An exposed beta sheet asks a binder to cover a broad patch of leucines and aromatic rings while also accommodating the polar and basic side chains around it. That was the problem posed by this site on chloroplast ribosomal protein L18 from Micromonas, which a 66-residue minibinder met with its first two helices. Every structure and binding outcome here was computed by structure prediction, and none was measured.

Target sequence: MSASVKTIGRGEQLHHLLVFFSNRAVYAQVLRKVDSHIVAAASTTEKVLRATLTNLGNEDAAASVGRVVAERSIAAGIHVVHFNRPKGKRFHGKLRTLIDNMRDAGLPLK

Starting binder, the first parent sequence: QPEPAFIRWIRAILDMAEYDIERGEYDPDDMATFLESVIYILKQVDLPVEDVIAHAEELLRRVEAQ

This is the structural model for those sequences.
């Protein structure tokens, strides 16, 4: 019963994903809930990401940030993140692209 | 006690969000999702962040009124 053992195993700490989109940039952070510590972050303001992108606020930018924040999260030992989705809303646009790329990189959301 | 880096980052991002809202340069669904996420997370921290929550809630009201 995996749901009944939520405090056992390697997933002992909840992590939240926070995403901000502007026309000029995409930001993503993964933070540990218990102490609000940032355990992984990615944004198009980083030189590494900026060097590979022609537009810093579009869907390609969102894809890159999603992949990179997921890779960094996995490297930090995180295997799932929580995202507070508005009730009754589906992911679409840049948010969907960011989240799909996180999943494709191996970091599921719940 | 010094304010955690995450909270300082949220304050900076909310200022950027407010700037985008004032200029009309934002996607309402993305902005509302972000602001709701901020409020949701901050209500769960045991820190004196009531001013940050209030700021995010005011911005959310403005987004929802448009």
């Amino acid at each position: 019963m995996s749901a009944s053992v939520k405090t056992i195993g390697r997933g002992e700490q909840l992590h939240h994903l926070l995403v901000f989109f502007s026309n000029r940039a995409v930001y993503a952070q993964v933070l540990r809930k218990v102490d609000s510590h940032i355990v992984a972050a990615a944004s198009t303001t980083e030189k590494v990401l900026r060097a590979t992108l022609t537009n810093l606020g579009n869907e390609d930018a969102a894809a890159s940030v999603g992949r990179v924040v997921a890779e960094r999260s996995i490297a930090a030992g995180i295997h799932v993140v929580h995202f507070n989705r508005p009730k009754g809303k589906r992911f679409h646009g840049k948010l969907r692209t960011l989240i799909d790329n996180m999943r494709d990189a191996g970091l599921p959301l719940k | 006690q010094p304010e955690p880096a995450f909270i300082r980052w949220i304050r900076a991002i909310l200022d950027m969000a407010e700037y985008d809202i004032e200029r009309g340069e934002y996607d309402p669904d993305d902005m509302a999702t972000f602001l709701e996420s901020v409020i949701y997370i901050l209500k769960q921290v045991d820190l004196p962040v009531e001013d940050v929550i209030a700021h995010a809630e005011e911005l959310l009201r403005r987004v929802e009124a448009q």

The first design, F6Y+E25Y+E36A+I41D, was far less likely to bind, by the model. It could not be placed reliably, leaving only the old contacts to reason from. Binder Phe6 had rested on target Leu18, Leu31 and Ile38, and binder Ile41 on target His16 and Leu18, while both glutamates were peripheral. Putting a charge at the greasy position 41 was a plausible cause, though the four changes could not be separated.

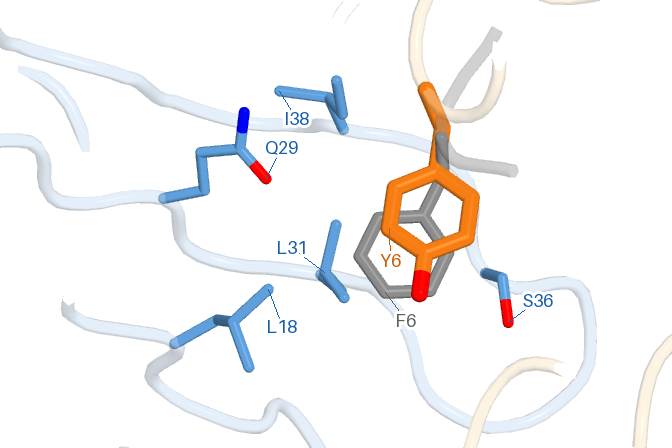
F6Y is shown with the old side chain in gray, the new one in orange, and target residues including Leu18, Leu31 and Ile38 in blue. Only one of the repeated predictions is pictured each time, with dashes for its possible hydrogen bonds; the text follows the consensus of the predictions, so the two can differ.

With M16H+D20W+T33N+I41A, predicted affinity decreased steeply, and again no dependable complex emerged. Binder Met16 had covered target Phe20 and Tyr27, and binder Thr33 had met target Phe83. Making both more polar while shortening binder Ile41 probably removed too much nonpolar surface.

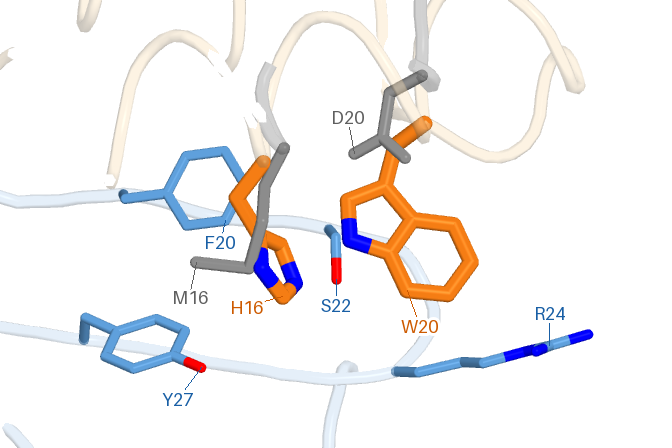
M16H and D20W appear beside target Phe20, Ser22, Arg24 and Tyr27.

W9N+I41F also brought a large decrease in predicted affinity. Binder Trp9 had spanned target Leu18, Tyr27 and Gln29, whereas asparagine offered only a hydrogen bond to Gln29. Binder Phe41 kept target His16 but traded Leu18 for Leu31, and binder Phe6 and Phe34 lost Leu18 too. Uncovering that leucine from several sides at once may have been the cost.

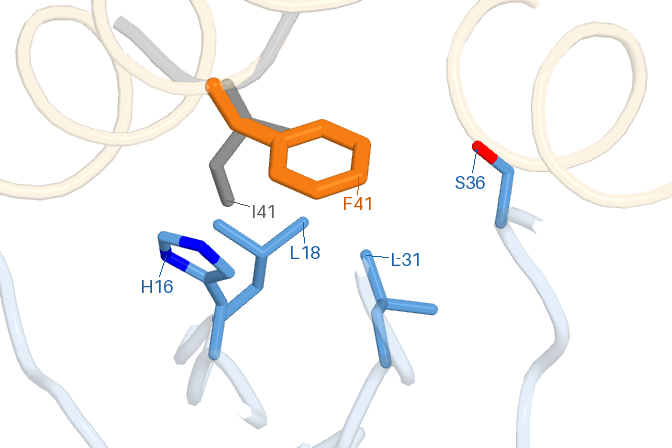
I41F is drawn with target His16, Leu18, Leu31 and Ser36.

The model rated A5S+A17S+E25K+M31H less likely to bind than the parent sequence. Binder Lys25 gained a backbone hydrogen bond with target Asn23, and binder Asp30 a salt bridge to target Lys94. However, the polar Ser17 and His31 of the binder now lay against target Phe20, and other packing on Phe20 and Leu18 disappeared. The new polar links apparently did not repay the poorer hydrophobic fit.

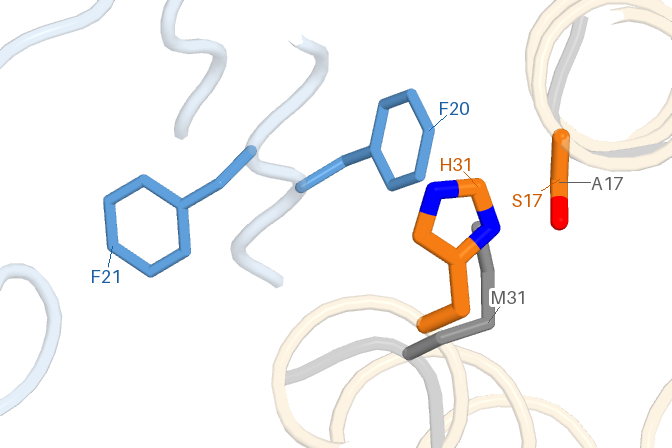
M31H and A17S are shown near target Phe20 and Phe21.

For I13R+D30H+S37N+I41V, predicted affinity increased, and this design became the parent sequence. Binder Asp30 had touched only target Phe21, but histidine also reached Gly93, Lys94 and Leu95 and hydrogen-bonded to the backbone of His92. Where binder Ser37 had hardly reached the surface, asparagine lay against target Phe83 and Asn84, with hydrogen bonds to His16 and the Asn84 backbone.

Binder Arg13 retained the contacts with target Phe20 and Tyr27, as arginine's long chain and flat tip can lie along aromatic rings. Binder Val41 kept target His16, although coverage of Leu18 thinned. The new contacts suggested that positions 30 and 37 drove the gain, but neither change was tested alone.

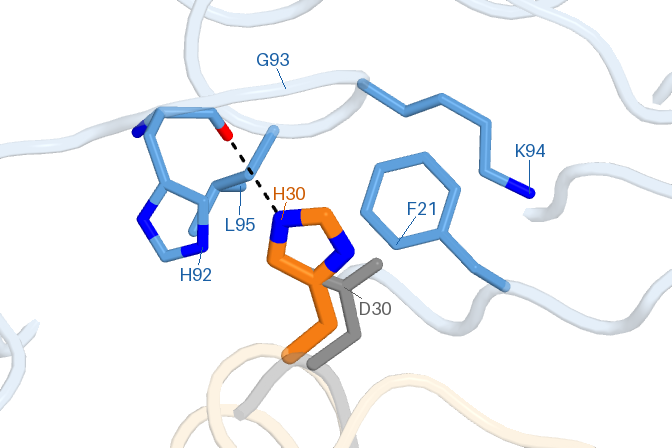
D30H is shown among target Phe21, His92, Gly93, Lys94 and Leu95.

Y40E+V45M left predicted affinity about the same and was not kept. Binder Tyr40 had leaned on target His16, His82 and Asn84, and glutamate stayed with these partners, hydrogen-bonding to the latter two. Binder Met45 added contacts with target Leu31 and Lys33. These extra interactions brought no evident benefit.

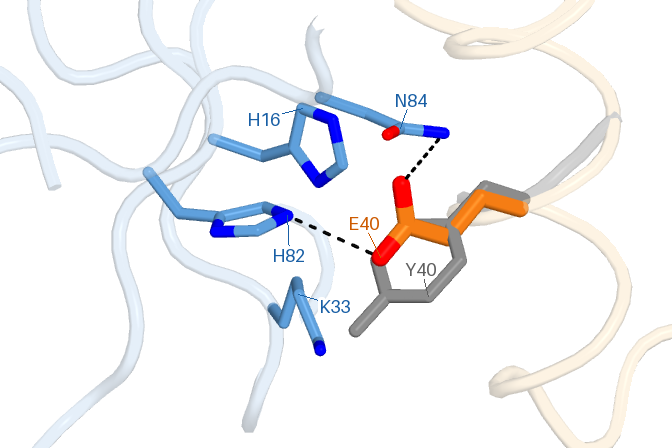
Y40E appears with target His16, Lys33, His82 and Asn84.

The design carrying F6R+E25V+N37V+Y40E was much less likely to bind, by the model, which found no trustworthy arrangement for it. Y40E had just been tolerated in other company, and binder Glu25 was peripheral, so suspicion fell on the other changes. Valine could not reproduce the side-chain hydrogen bonds of binder Asn37, and binder Arg6 brought a bulky charge to a position facing target Leu31 and Ile38.

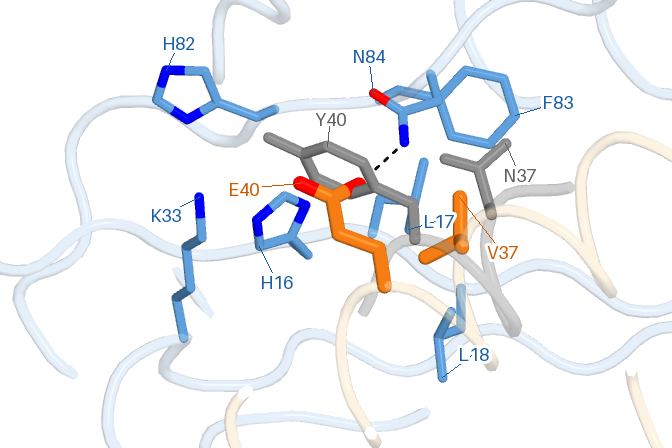
N37V and Y40E are drawn with target residues including His16, His82, Phe83 and Asn84.

After D29F+M31Q, predicted affinity was essentially unchanged, and the parent sequence stayed. Binder Phe29 gave up aspartate's salt bridge to target Lys89 but extended its packing to Pro86 and Leu95. Binder Gln31 only grazed target Phe20, which methionine had covered, and binder His30 lost its hydrogen bond. Gains and losses seemed to cancel.

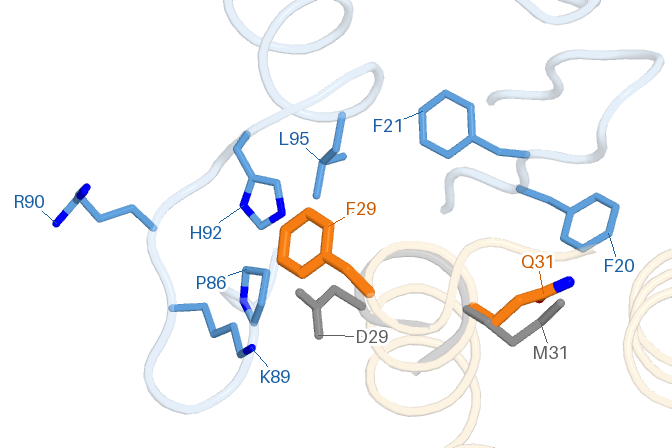
D29F and M31Q are shown with target residues including Phe20, Pro86, Lys89, His92 and Leu95.

Under W9Y+N37L, predicted affinity decreased sharply, and the binder's placement was too uncertain to read. Binder Trp9, which had covered target Leu18 and Gln29, gave way to a smaller ring. Leucine resembled binder Asn37 in size but lacked its amide, so the lost hydrogen bonding was again a candidate explanation.

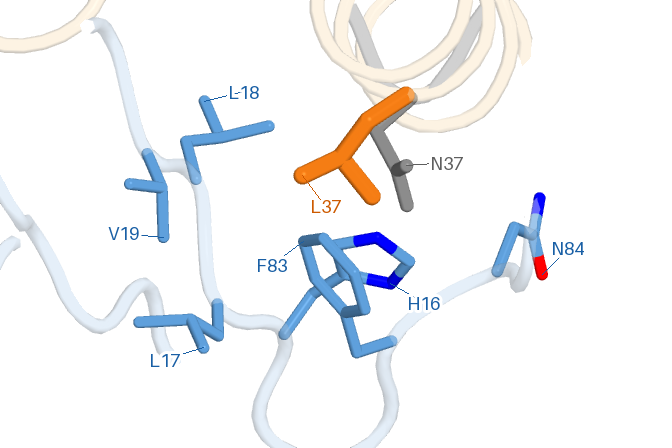
N37L is laid onto the parent's pose near target His16, Leu18, Phe83 and Asn84.

W9Y+R13K+V41A+L47A made binding far less likely in the model. Binder Tyr9 kept target Gln29 but lost Leu18, and binder Ala41 scarcely reached target His16. Binder Lys13 preserved arginine's aromatic partners, while position 47 lost only a faint contact. The smaller side chains at 9 and 41 therefore looked the likeliest causes.

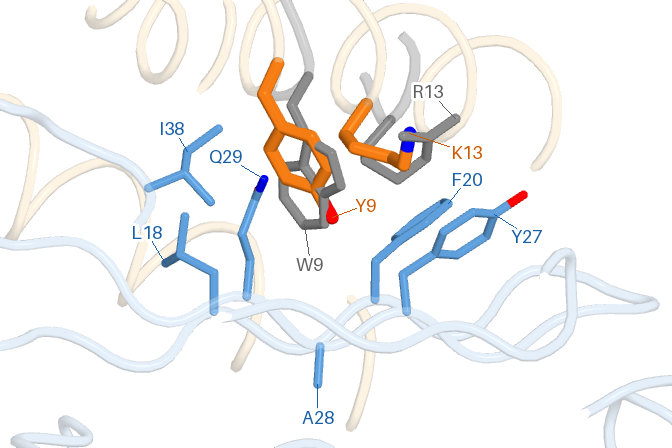
W9Y and R13K appear beside target residues including Leu18, Phe20, Tyr27 and Gln29.

F6S+M16E was more likely to bind, by the model, and was carried forward as the new parent sequence. Binder Ser6 still touched target Leu31 and Ile38 and added a hydrogen bond to the Ser36 backbone, something a phenyl ring could not supply. Binder Glu16 gave up target Tyr27 but kept Phe20 and formed a salt bridge with Arg24. Both changes thus paired packing with a polar link, which together may have outweighed the lost hydrogen bond from binder Gln44 to target Lys33.

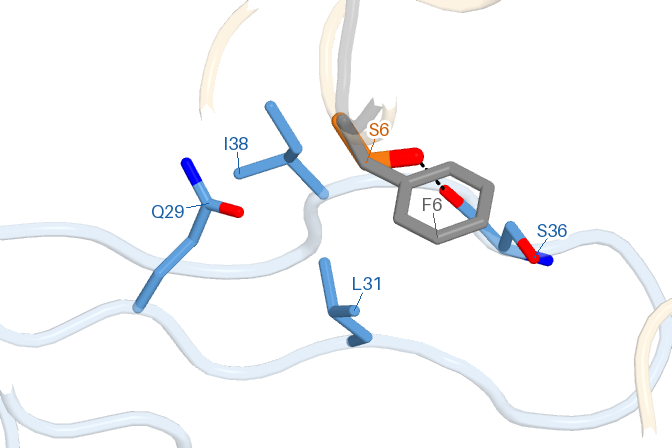
F6S is drawn with target Gln29, Leu31, Ser36 and Ile38.

With R13A+E16R+F34Y+V41E came a large decrease in predicted affinity, and no reliable complex. Alanine removed most of the binder side chain that had covered target Phe20 and Tyr27. Binder Arg16 put a positive charge where glutamate had paired with target Arg24, and binder position 41 again received an acid. Any of these could have contributed.

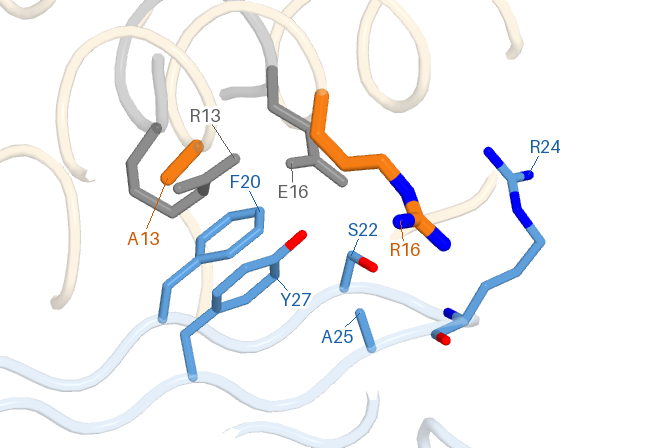
E16R and R13A are shown near target residues including Phe20, Arg24 and Tyr27.

D20E+D29E+F34L+Y40S was less likely to bind, according to the model. Binder Leu34 touched more of the target than phenylalanine had, adding Val19, Phe21, Phe83 and Leu95. Yet lengthening binder Asp20 and Asp29 sacrificed their salt bridges to target Arg24 and Lys89, and binder Ser40 left target His16 and His82 for Asn84. Binder Glu16, Ala17 and Met31 also lost target Phe20, suggesting that the interface had shifted to a poorer fit.

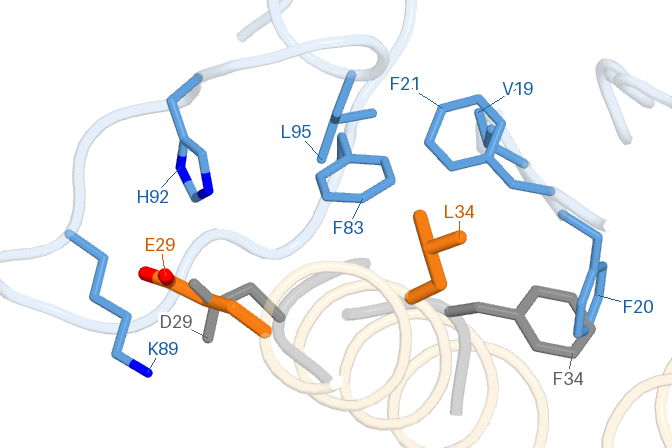
F34L and D29E appear among target residues including Phe20, Phe83, Lys89 and His92.

For A5Q+A17D+M31I+E36R, predicted affinity decreased greatly. Binder Gln5 and Arg36 picked up contacts with target Ile38 and Pro86, respectively. However, binder Asp17 set a carboxylate against target Phe20, binder Ile31 no longer held that ring, and binder His30 lost its hydrogen bond. As with the earlier changes at 17 and 31, disturbing the ring's nonpolar surroundings was a reasonable explanation.

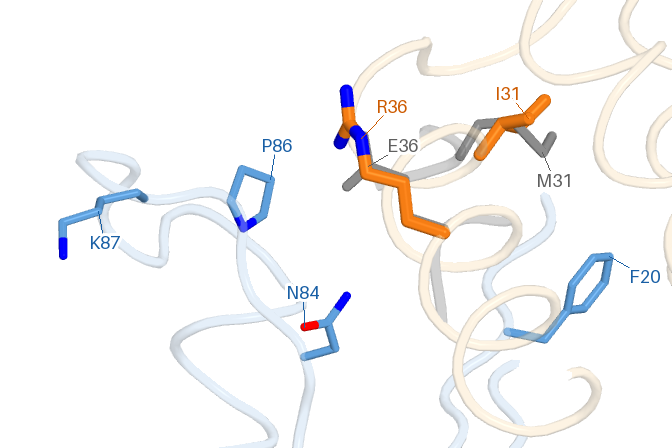
E36R and M31I are drawn with target Phe20, Asn84, Pro86 and Lys87.

The model judged S6F+R13I+H30D+V45I, which restored three starting residues, less likely to bind. Binder Phe6 regained target Leu18 but lost the bond to the Ser36 backbone. Binder Asp30 retreated to target Phe21 alone, and binder Asn37 lost its bond to target His16. Since binder positions 13 and 45 kept their partners, the result pointed tentatively to the value of Ser6 and His30.

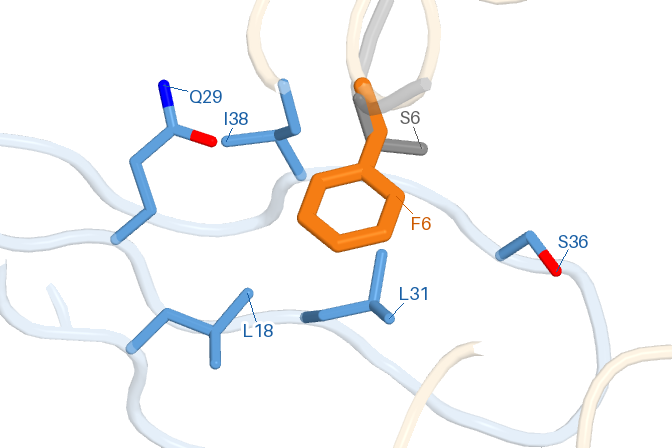
S6F is shown beside target Leu18, Gln29, Leu31, Ser36 and Ile38.

E25M+D29F made no appreciable difference to predicted affinity and was not adopted. Binder residue 25 still only brushed target Asn23. Binder Phe29 again exchanged the salt bridge to target Lys89 for packing on Leu95, while the hydrogen bond from binder His30 moved from the backbone of target His92 to that of Leu95. Position 29 seemed to accept either chemistry.

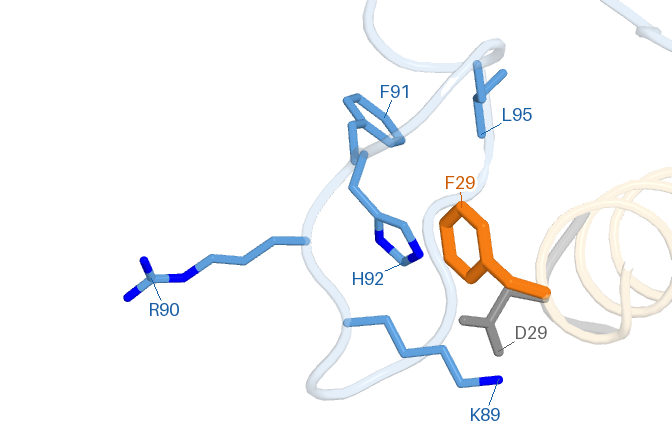
D29F appears with target residues including Lys89, His92 and Leu95.

R13E+V38A was far less likely to bind, by the model, and yielded no credible placement. Binder Arg13 had lain across target Phe20 and Tyr27, whose electron-rich ring faces would be expected to suit a carboxylate poorly. Binder Val38 had only skimmed target Leu18, though shortening it might have affected the binder's own packing.

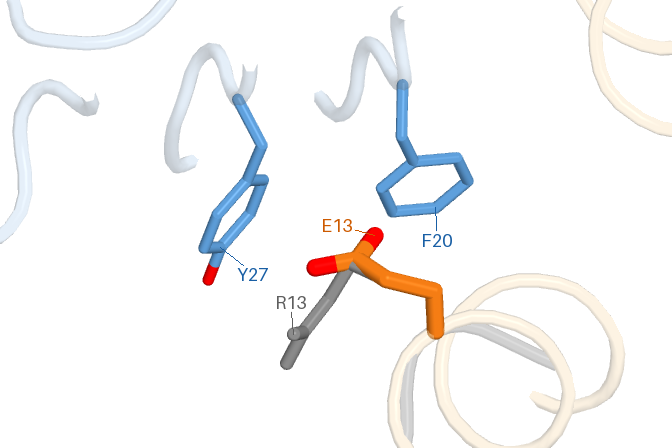
R13E is laid onto the parent's pose beside target Phe20 and Tyr27.

The best design overall carried F6S+I13R+M16E+D30H+S37N+I41V. Its interface was predicted with confidence, and it was far more likely to bind than the starting sequence, by the model.

Final sequence: QPEPASIRWIRARLDEAEYDIERGEYDPDHMATFLENVIYVLKQVDLPVEDVIAHAEELLRRVEAQ

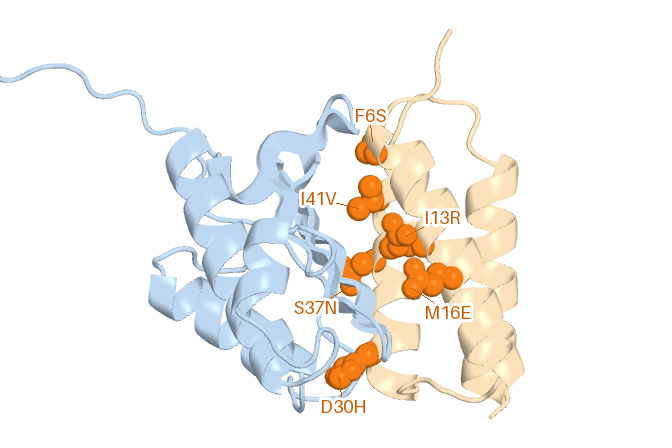
The final complex is shown with the target in pale blue, the binder in pale orange, and the side chains that differ from the start as orange spheres.

The predictions favored a binder that covered the sheet's hydrophobic center and made polar links around it. At the center, binder Trp9 and Ile10 covered target Leu18, while binder Arg13, Ala17, Met31 and Phe34 surrounded target Phe20. Binder Ser6, His30 and Asn37 supplied hydrogen bonds to the target backbone at Ser36, His92 and Asn84, and binder Glu16 and Asp20 paired with target Arg24. Binder position 41 fared best with a medium-sized branched side chain, valine or isoleucine, whereas 29 tolerated aspartate or phenylalanine and 40 appeared to tolerate tyrosine or glutamate.

The predictions disfavored designs with an acid at binder position 13, 17 or 41, a smaller residue at 9, a nonpolar one at 37, or arginine at 6 or 16. Because every change was tested alongside others, these preferences remained inferences from combinations.